How can one small protein complement a surface that mixes charged side chains, nonpolar patches and exposed backbone? Each polar group it covers gives up water and needs a new partner, while each nonpolar patch needs a side chain that fits. That is the problem posed here by ADP-ribosyl-(dinitrogen reductase) hydrolase, and the binder is a 90-residue minibinder. All structures and outcomes below come from a predictive model, and none has been measured in the laboratory.

Target sequence, possibly a single domain: MAQSATPNLQISPSVQQKLAGKKPPVKQDEILQCFANREGKFLLDTREDHKSDPPTRWFIAETNFGRKLKIAFIPRGAVVTIRTAYDPNDDELRIYNKHGMQTN

Starting binder: NEEEEDSEEYGFKVSGKDTDAEEAKYFRPVPEGENSPELRAFLMRAALGLYLLDVSLHKSGAISDAEHARNAGRNPEMWAEMKALAAALQ

Backbone model:
Amino acid sequence: MAQSATPNLQISPSVQQKLAGKKPPVKQDEILQCFANREGKFLLDTREDHKSDPPTRWFIAETNFGRKLKIAFIPRGAVVTIRTAYDPNDDELRIYNKHGMQTN
Amino acid sequence: NEEEEDSEEYGFKVSGKDTDAEEAKYFRPVPEGENSPELRAFLMRAALGLYLLDVSLHKSGAISDAEHARNAGRNPEMWAEMKALAAALQ
């Protein structure tokens, strides 16, 4: 059962439909590009209204074509399950820049 | 089902008040050392795949020198690691 050559990314049919409805649509390749292009840390999302076990993580990064996306996911062992992905608003960019881009 | 609550409400709005204090409480960074070995393997596979694709597209002319340089500049340490790994595999 080893799939050693490819990342194990899961996007449920419901989430796939929501990503296809974004403007512009968000594709799986764009999500993988964001993971690869990540410059900052993952942030947790531990707000009570967004409970998950394990906690949802998120980050903002660029696709290879310059589109900035916020990616929210749950890591479970070797599997990364996508909760959502979309173009971030100004508040999300500010929060990520302040808390996720702290390299020092 | 965690897929029911896909909304733009993953943004920063928390009930209450001082957003700086609430942001730090609810949106804590995960140090790289706390990423599990399995997650780090996922990230490495994504990085290697993207690196190899970028090299192929650049060699073929499908992406410009500027676009290639931008991709390489986003995470220079990771890019250097992937370049070394790919060279060792040839």

Each trial makes substitutions in the running best, which at first is the starting binder. Residues belong to the binder unless marked as the target's.

Trial 1. What do Y10G and N35L do together?

Result: They are predicted to leave binding about the same, and neither is kept. Position 10, in the first helix, only grazes target Y86 and E92 before and after. In the loop, L35 rests on target F42 as asparagine does, but cannot hydrogen bond to target R57. That bond appears dispensable.

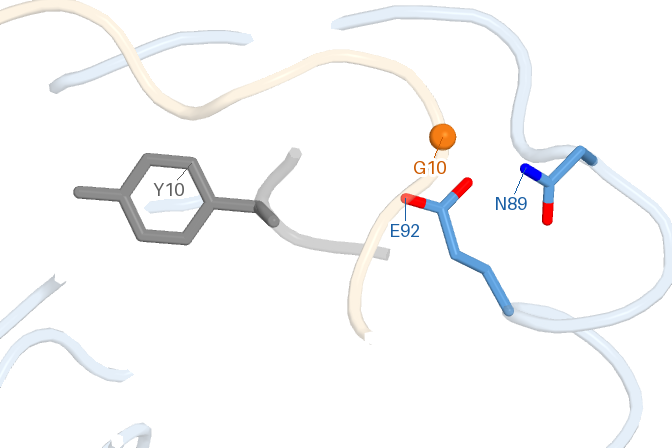
Y10G with target N89 and E92, the old binder overlaid on the new pose, with the old side chain gray, the new residue orange and the target's residues blue. Each close-up shows one of several predicted models, with close polar atoms joined by dashes; the text follows the consensus of the predictions, so the two can differ.

Trial 2. How does the binder fare with E3H and D18Y?

Result: It is superior by the score and becomes the running best. Neither original loop residue has a stable contact with the target, nor does H3. Y18, however, lies against target R47 and hydrogen bonds to it, while F12 moves from target I95 toward target T56, R47 and K70. Tyrosine offers arginine both a flat ring and a hydroxyl, making D18Y the likelier cause, although it is not tested alone.

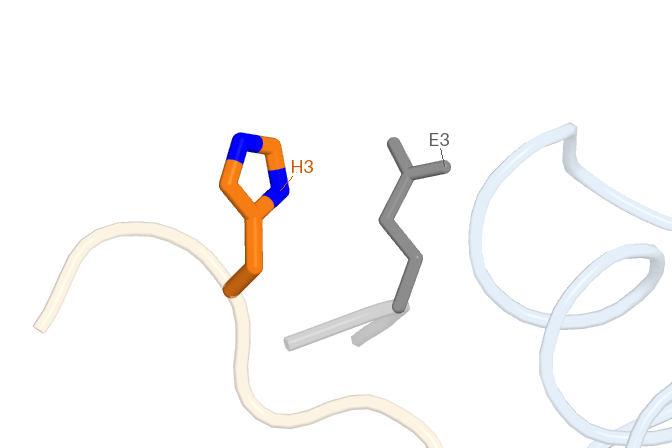
E3H, with the old binder overlaid on the new pose and no target residue near enough to draw.

Trial 3. What follows from K25A, in the second helix?

Result: The calculation is indifferent, so K25 stays. Its backbone-mediated hydrogen bond with target T46 fades to a light touch with alanine, and F12 loses its recently gained contacts. The contacts do not explain why these losses cost so little.

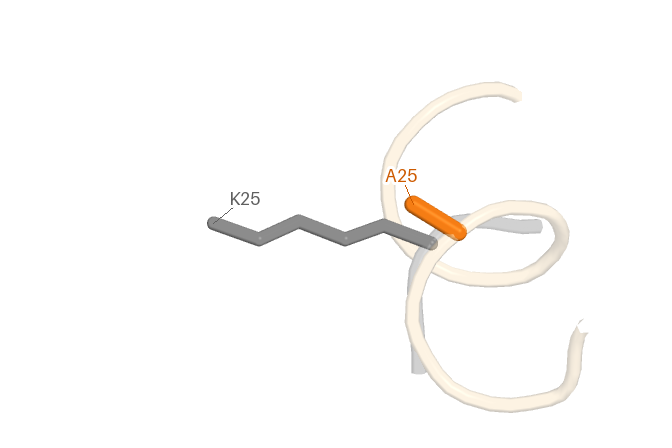
K25A, with no target residue within drawing range.

Trial 4. Does the loop substitution V14G help or hurt?

Result: It is expected to do neither, and is set aside. Valine packs against target E92, with backbone hydrogen bonds to target N89 and E92; glycine bonds to target D91 instead. F12 shifts onto target W58 and E92, which may compensate for the missing side chain.

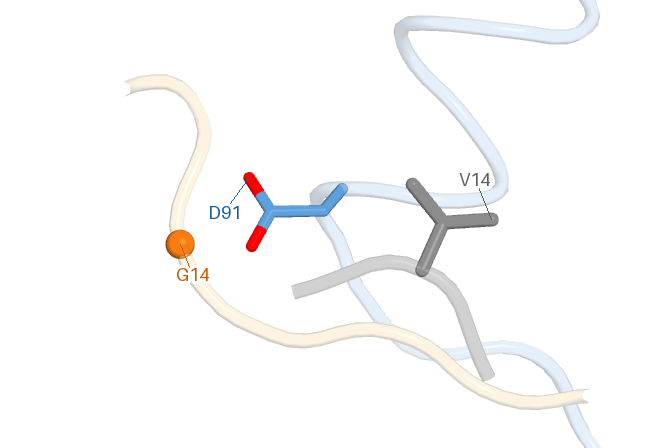
V14G with target D91, the old binder overlaid on the new pose.

Trial 5. What happens with L39M and R45T, both in the third helix?

Result: The variant is about level by the score, and the running best stands. L39 touches target F42 and P75, whereas flexible methionine reaches target F35, F42, F73 and V80. T45 keeps the arginine's contact with target P7 and adds target A5 and T6. Touching more residues does not necessarily improve a design.

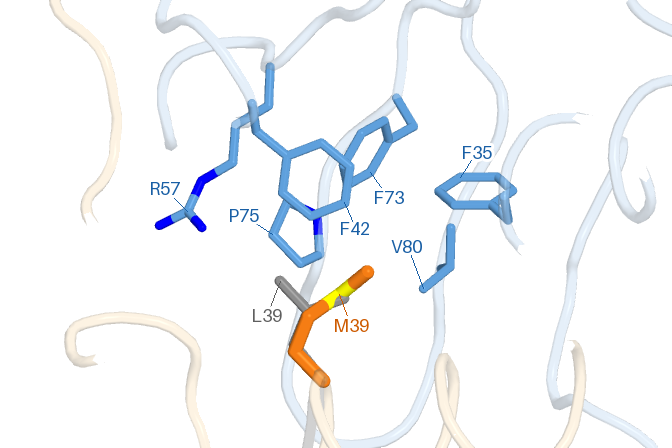
L39M among target F35, F42, R57, F73, P75 and V80.

Trial 6. What is the effect of A24E, E32K and E38V?

Result: The set is predicted to diminish binding and is dropped. Loop residue E32 forms a salt bridge with target R38. Lysine puts a positive charge beside that arginine, though it also contacts target K41 and the backbone of target E39. Position 24 still brushes target H99, and position 38 still lies on target G77 and A78. The charge reversal is thus the leading suspect among the three.

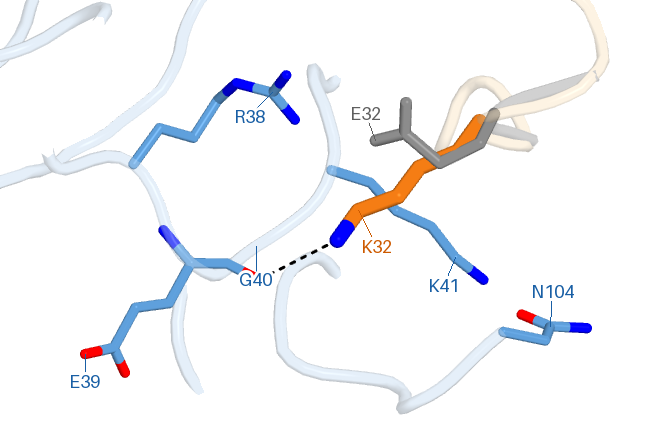
E32K with target R38, E39, G40, K41 and N104.

Trial 7. How does N35I compare with the running best?

Result: It is about as likely to bind, by the model, and is not adopted. Like leucine earlier, isoleucine keeps the packing against target F42 and gives up the hydrogen bond to target R57. This loop position evidently tolerates a nonpolar side chain.

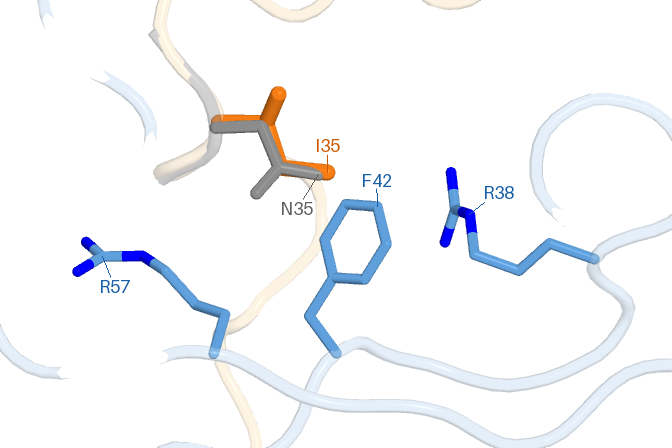
N35I beside target R38, F42 and R57.

Trial 8. What comes of E5R, E9F and A47S?

Result: Predicted binding hardly moves, and none is retained. Loop position 5 goes from no lasting contact to brushing target K18. Position 9, in the first helix, has no steady partner in either design, and position 47, in the third, only skims target A36. The interface is scarcely altered, which fits the outcome.

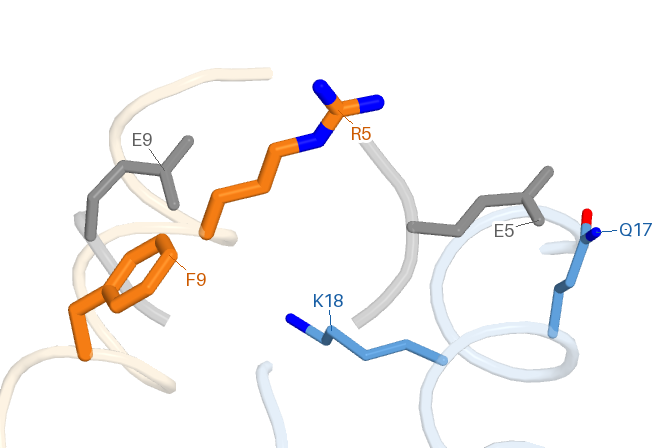
E9F and E5R with target Q17 and K18.

Trial 9. How do S7D, F42L and N71S affect the design?

Result: They are disfavored by the calculation and discarded. Binder F42, in the third helix, fits against target P7, N8, L9, F35 and V80; the smaller leucine no longer reaches target L9 or F35. In the fourth helix, S71 loses the asparagine's contact with target N64, while position 7 has no steady partner either way. Either loss of packing could be responsible.

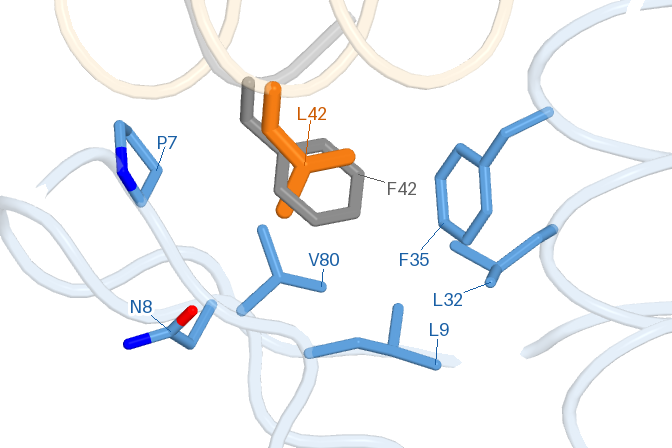
F42L among target P7, N8, L9, L32, F35 and V80.

Trial 10. What does the model make of F12P, N35S and R74P?

Result: The combination is expected to hurt, so the running best is unchanged. P12 keeps the phenylalanine's contacts with target A72 and T84 but loses target T56, R83 and Y86. S35 leaves target F42 and only grazes target R57. P74 still meets target N37 but loses the arginine's hold on target N64. Both prolines also fall in helices, which they may distort, so no single substitution can be blamed.

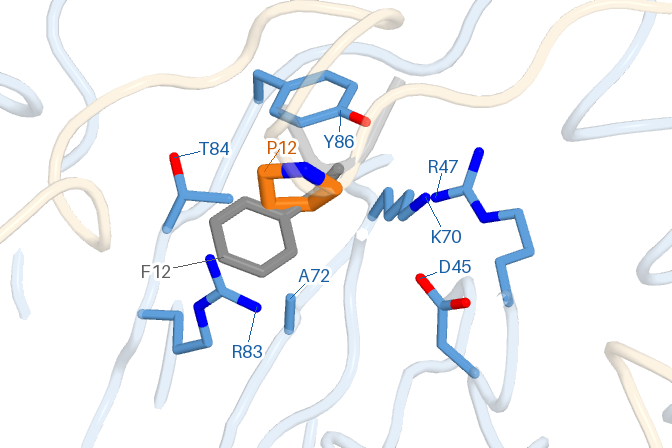
F12P with target D45, R47, K70, A72, R83, T84 and Y86.

Trial 11. What does L50N do in the third helix?

Result: It is predicted to boost binding and is carried forward. Leucine lies against target Q33 and A36. Asparagine preserves that packing and adds hydrogen bonds to target N37 and N64. Its amide can both donate and accept hydrogen bonds, which probably suits these polar neighbors better than a hydrocarbon does. Contacts also rearrange around binder D6, S7 and F12, so the benefit may not be wholly local.

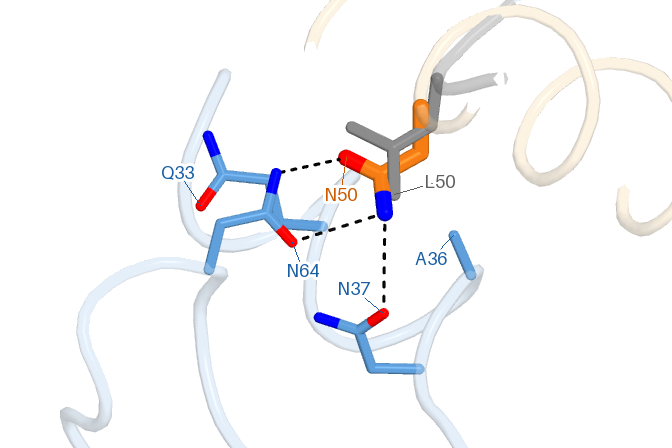
L50N with target Q33, A36, N37 and N64.

Trial 12. Where do A24S, E32Y and R74N leave the binder?

Result: It is inferior by the score, and all three are rejected. Y32 rests on target K41 but forfeits the salt bridge to target R38. N74 keeps target N37 but loses target E39 and the salt bridge to target E62. Position 24 remains at the fringe, by target H99. Losing the charge pairs is a plausible cause, consistent with earlier trials at positions 32 and 74.

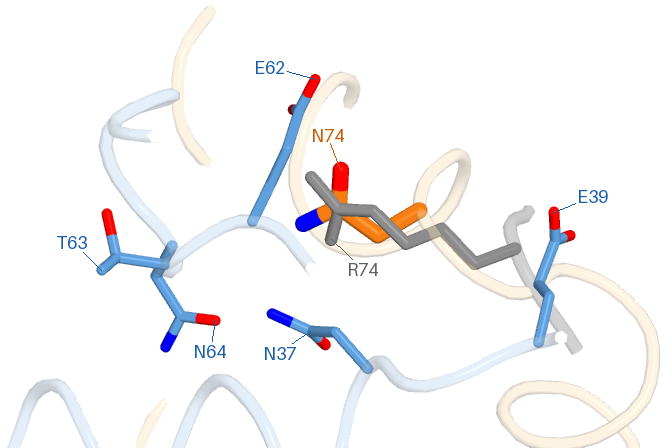
R74N with target N37, E39, E62, T63 and N64.

Trial 13. What is the outcome of M78Q, in the fifth helix?

Result: The calculation shows no clear preference, so M78 remains. Methionine barely reaches target A36, whereas glutamine hydrogen bonds to its backbone, and binder R70 gains a salt bridge with target E62. These polar contacts may only repay the cost of displacing water.

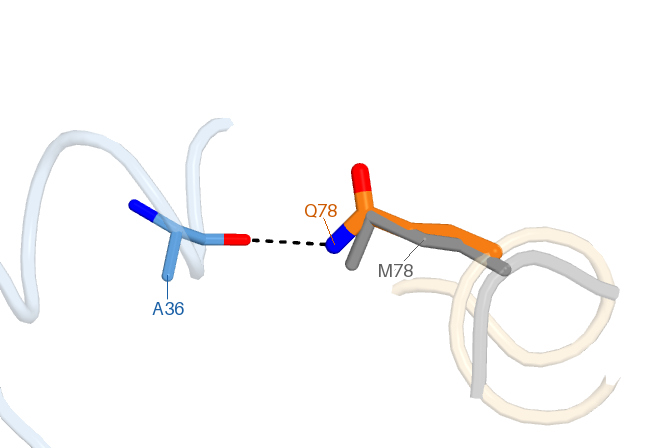
M78Q beside target A36.

Trial 14. What if V14I, D54I and M78Q are made together?

Result: The variant is more likely to bind, by the model, and becomes the running best. V14 now sits at target D91, whereas I14 packs against target W58 and E92, with backbone hydrogen bonds to target N89 and E92. In the third helix, D54 has no stable partner, but I54 meets target N64. Q78 again bonds to the backbone of target A36. Since M78Q alone is neutral, the gain probably involves packing by one or both isoleucines, though binder E8 and E9 also gain salt bridges with target K18 and K22.

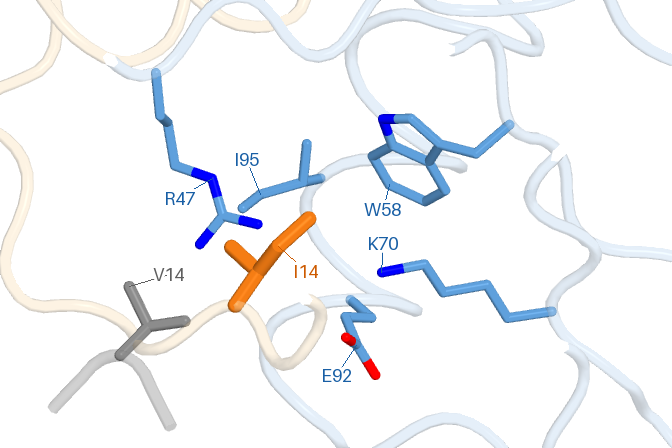
V14I with target R47, W58, K70, E92 and I95, the old binder overlaid on the new pose.

Trial 15. How do L39Q and F42L fare as a pair?

Result: They are predicted to diminish binding and are not kept. Polar Q39 retains target P75 but loses target F42. L42 retains target N8 and V80 but loses target P7, L9 and F35. Thinner coverage of this largely nonpolar patch is the likely reason. Both variants containing F42L fall behind, though neither isolates it.

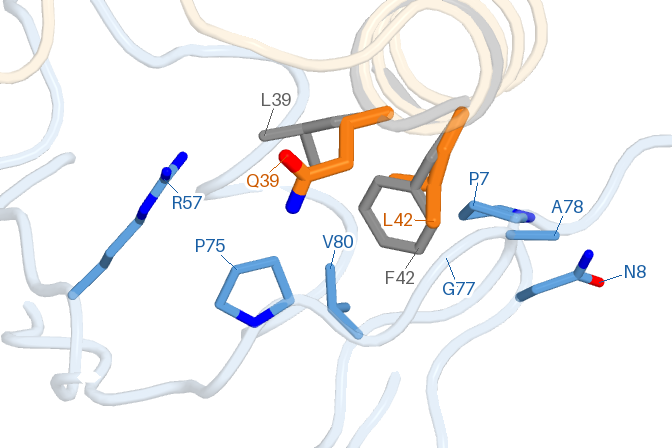
F42L and L39Q with target P7, N8, R57, P75, G77, A78 and V80.

Trial 16. What results from E23Q, L39M and N71Q?

Result: Binding is expected to stay much the same, and the running best holds. In the second helix, Q23 loses the salt bridges to target R94 and K98 but keeps its contacts with target I95 and H99. M39 again trades target P75 for target F35, F73 and V80, and Q71 engages target N64 as asparagine does. Either those salt bridges matter little or the other substitutions offset their loss.

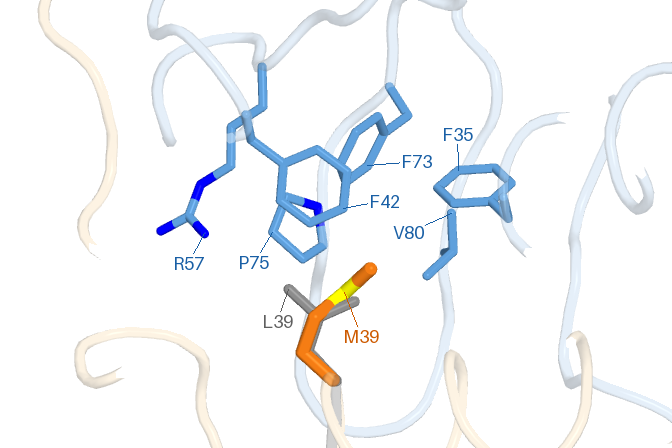
L39M with target F35, F42, R57, F73, P75 and V80.

The overall best is the design from trial 14, far superior to the start by the score and with a confidently predicted interface. It carries E3H, V14I, D18Y, L50N, D54I and M78Q.

Final binder: NEHEEDSEEYGFKISGKYTDAEEAKYFRPVPEGENSPELRAFLMRAALGNYLLIVSLHKSGAISDAEHARNAGRNPEQWAEMKALAAALQ

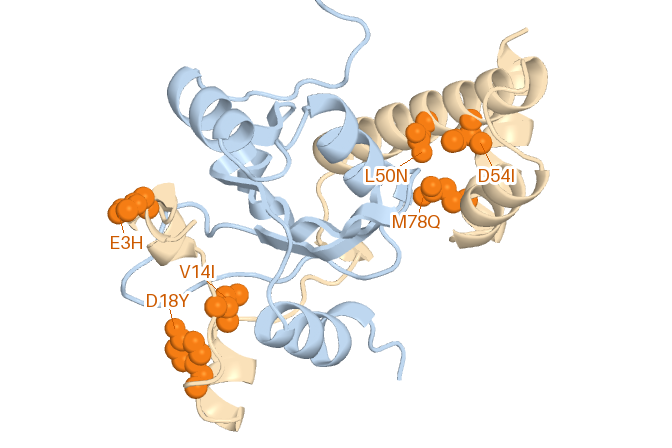
The final complex, with the target pale blue, the binder pale orange and side chains that differ from the start as orange spheres.

What, then, does this target want? The predictions favor a binder whose residues 26, 28 and 30 pair backbone to backbone with target T46, L44 and F42, a feature whose residues are never substituted here. Nearby, aromatic Y18, Y26 and F27 gather around target R47, F12 covers target A72, R83 and T84, and isoleucine at 14 reaches target W58. The third helix is best served by an aromatic ring at 42 and leucine or methionine at 39 for the nonpolar patch, then an amide at 50 for target N37 and N64. That amide is the only gain traced to a single substitution; Y18, I14 and the nonpolar I54 are supported only in combinations. Charges should complement the target, with an acid at 32 facing target R38 and arginine at 74 facing target E62.

The predictions disfavor combinations that shrink residue 42, make 39 polar, remove the charge pairs at 32 and 74, or put proline at helical positions 12 and 74. They are largely indifferent to leucine or isoleucine at 35, and to an added hydrogen bond at 78 on its own.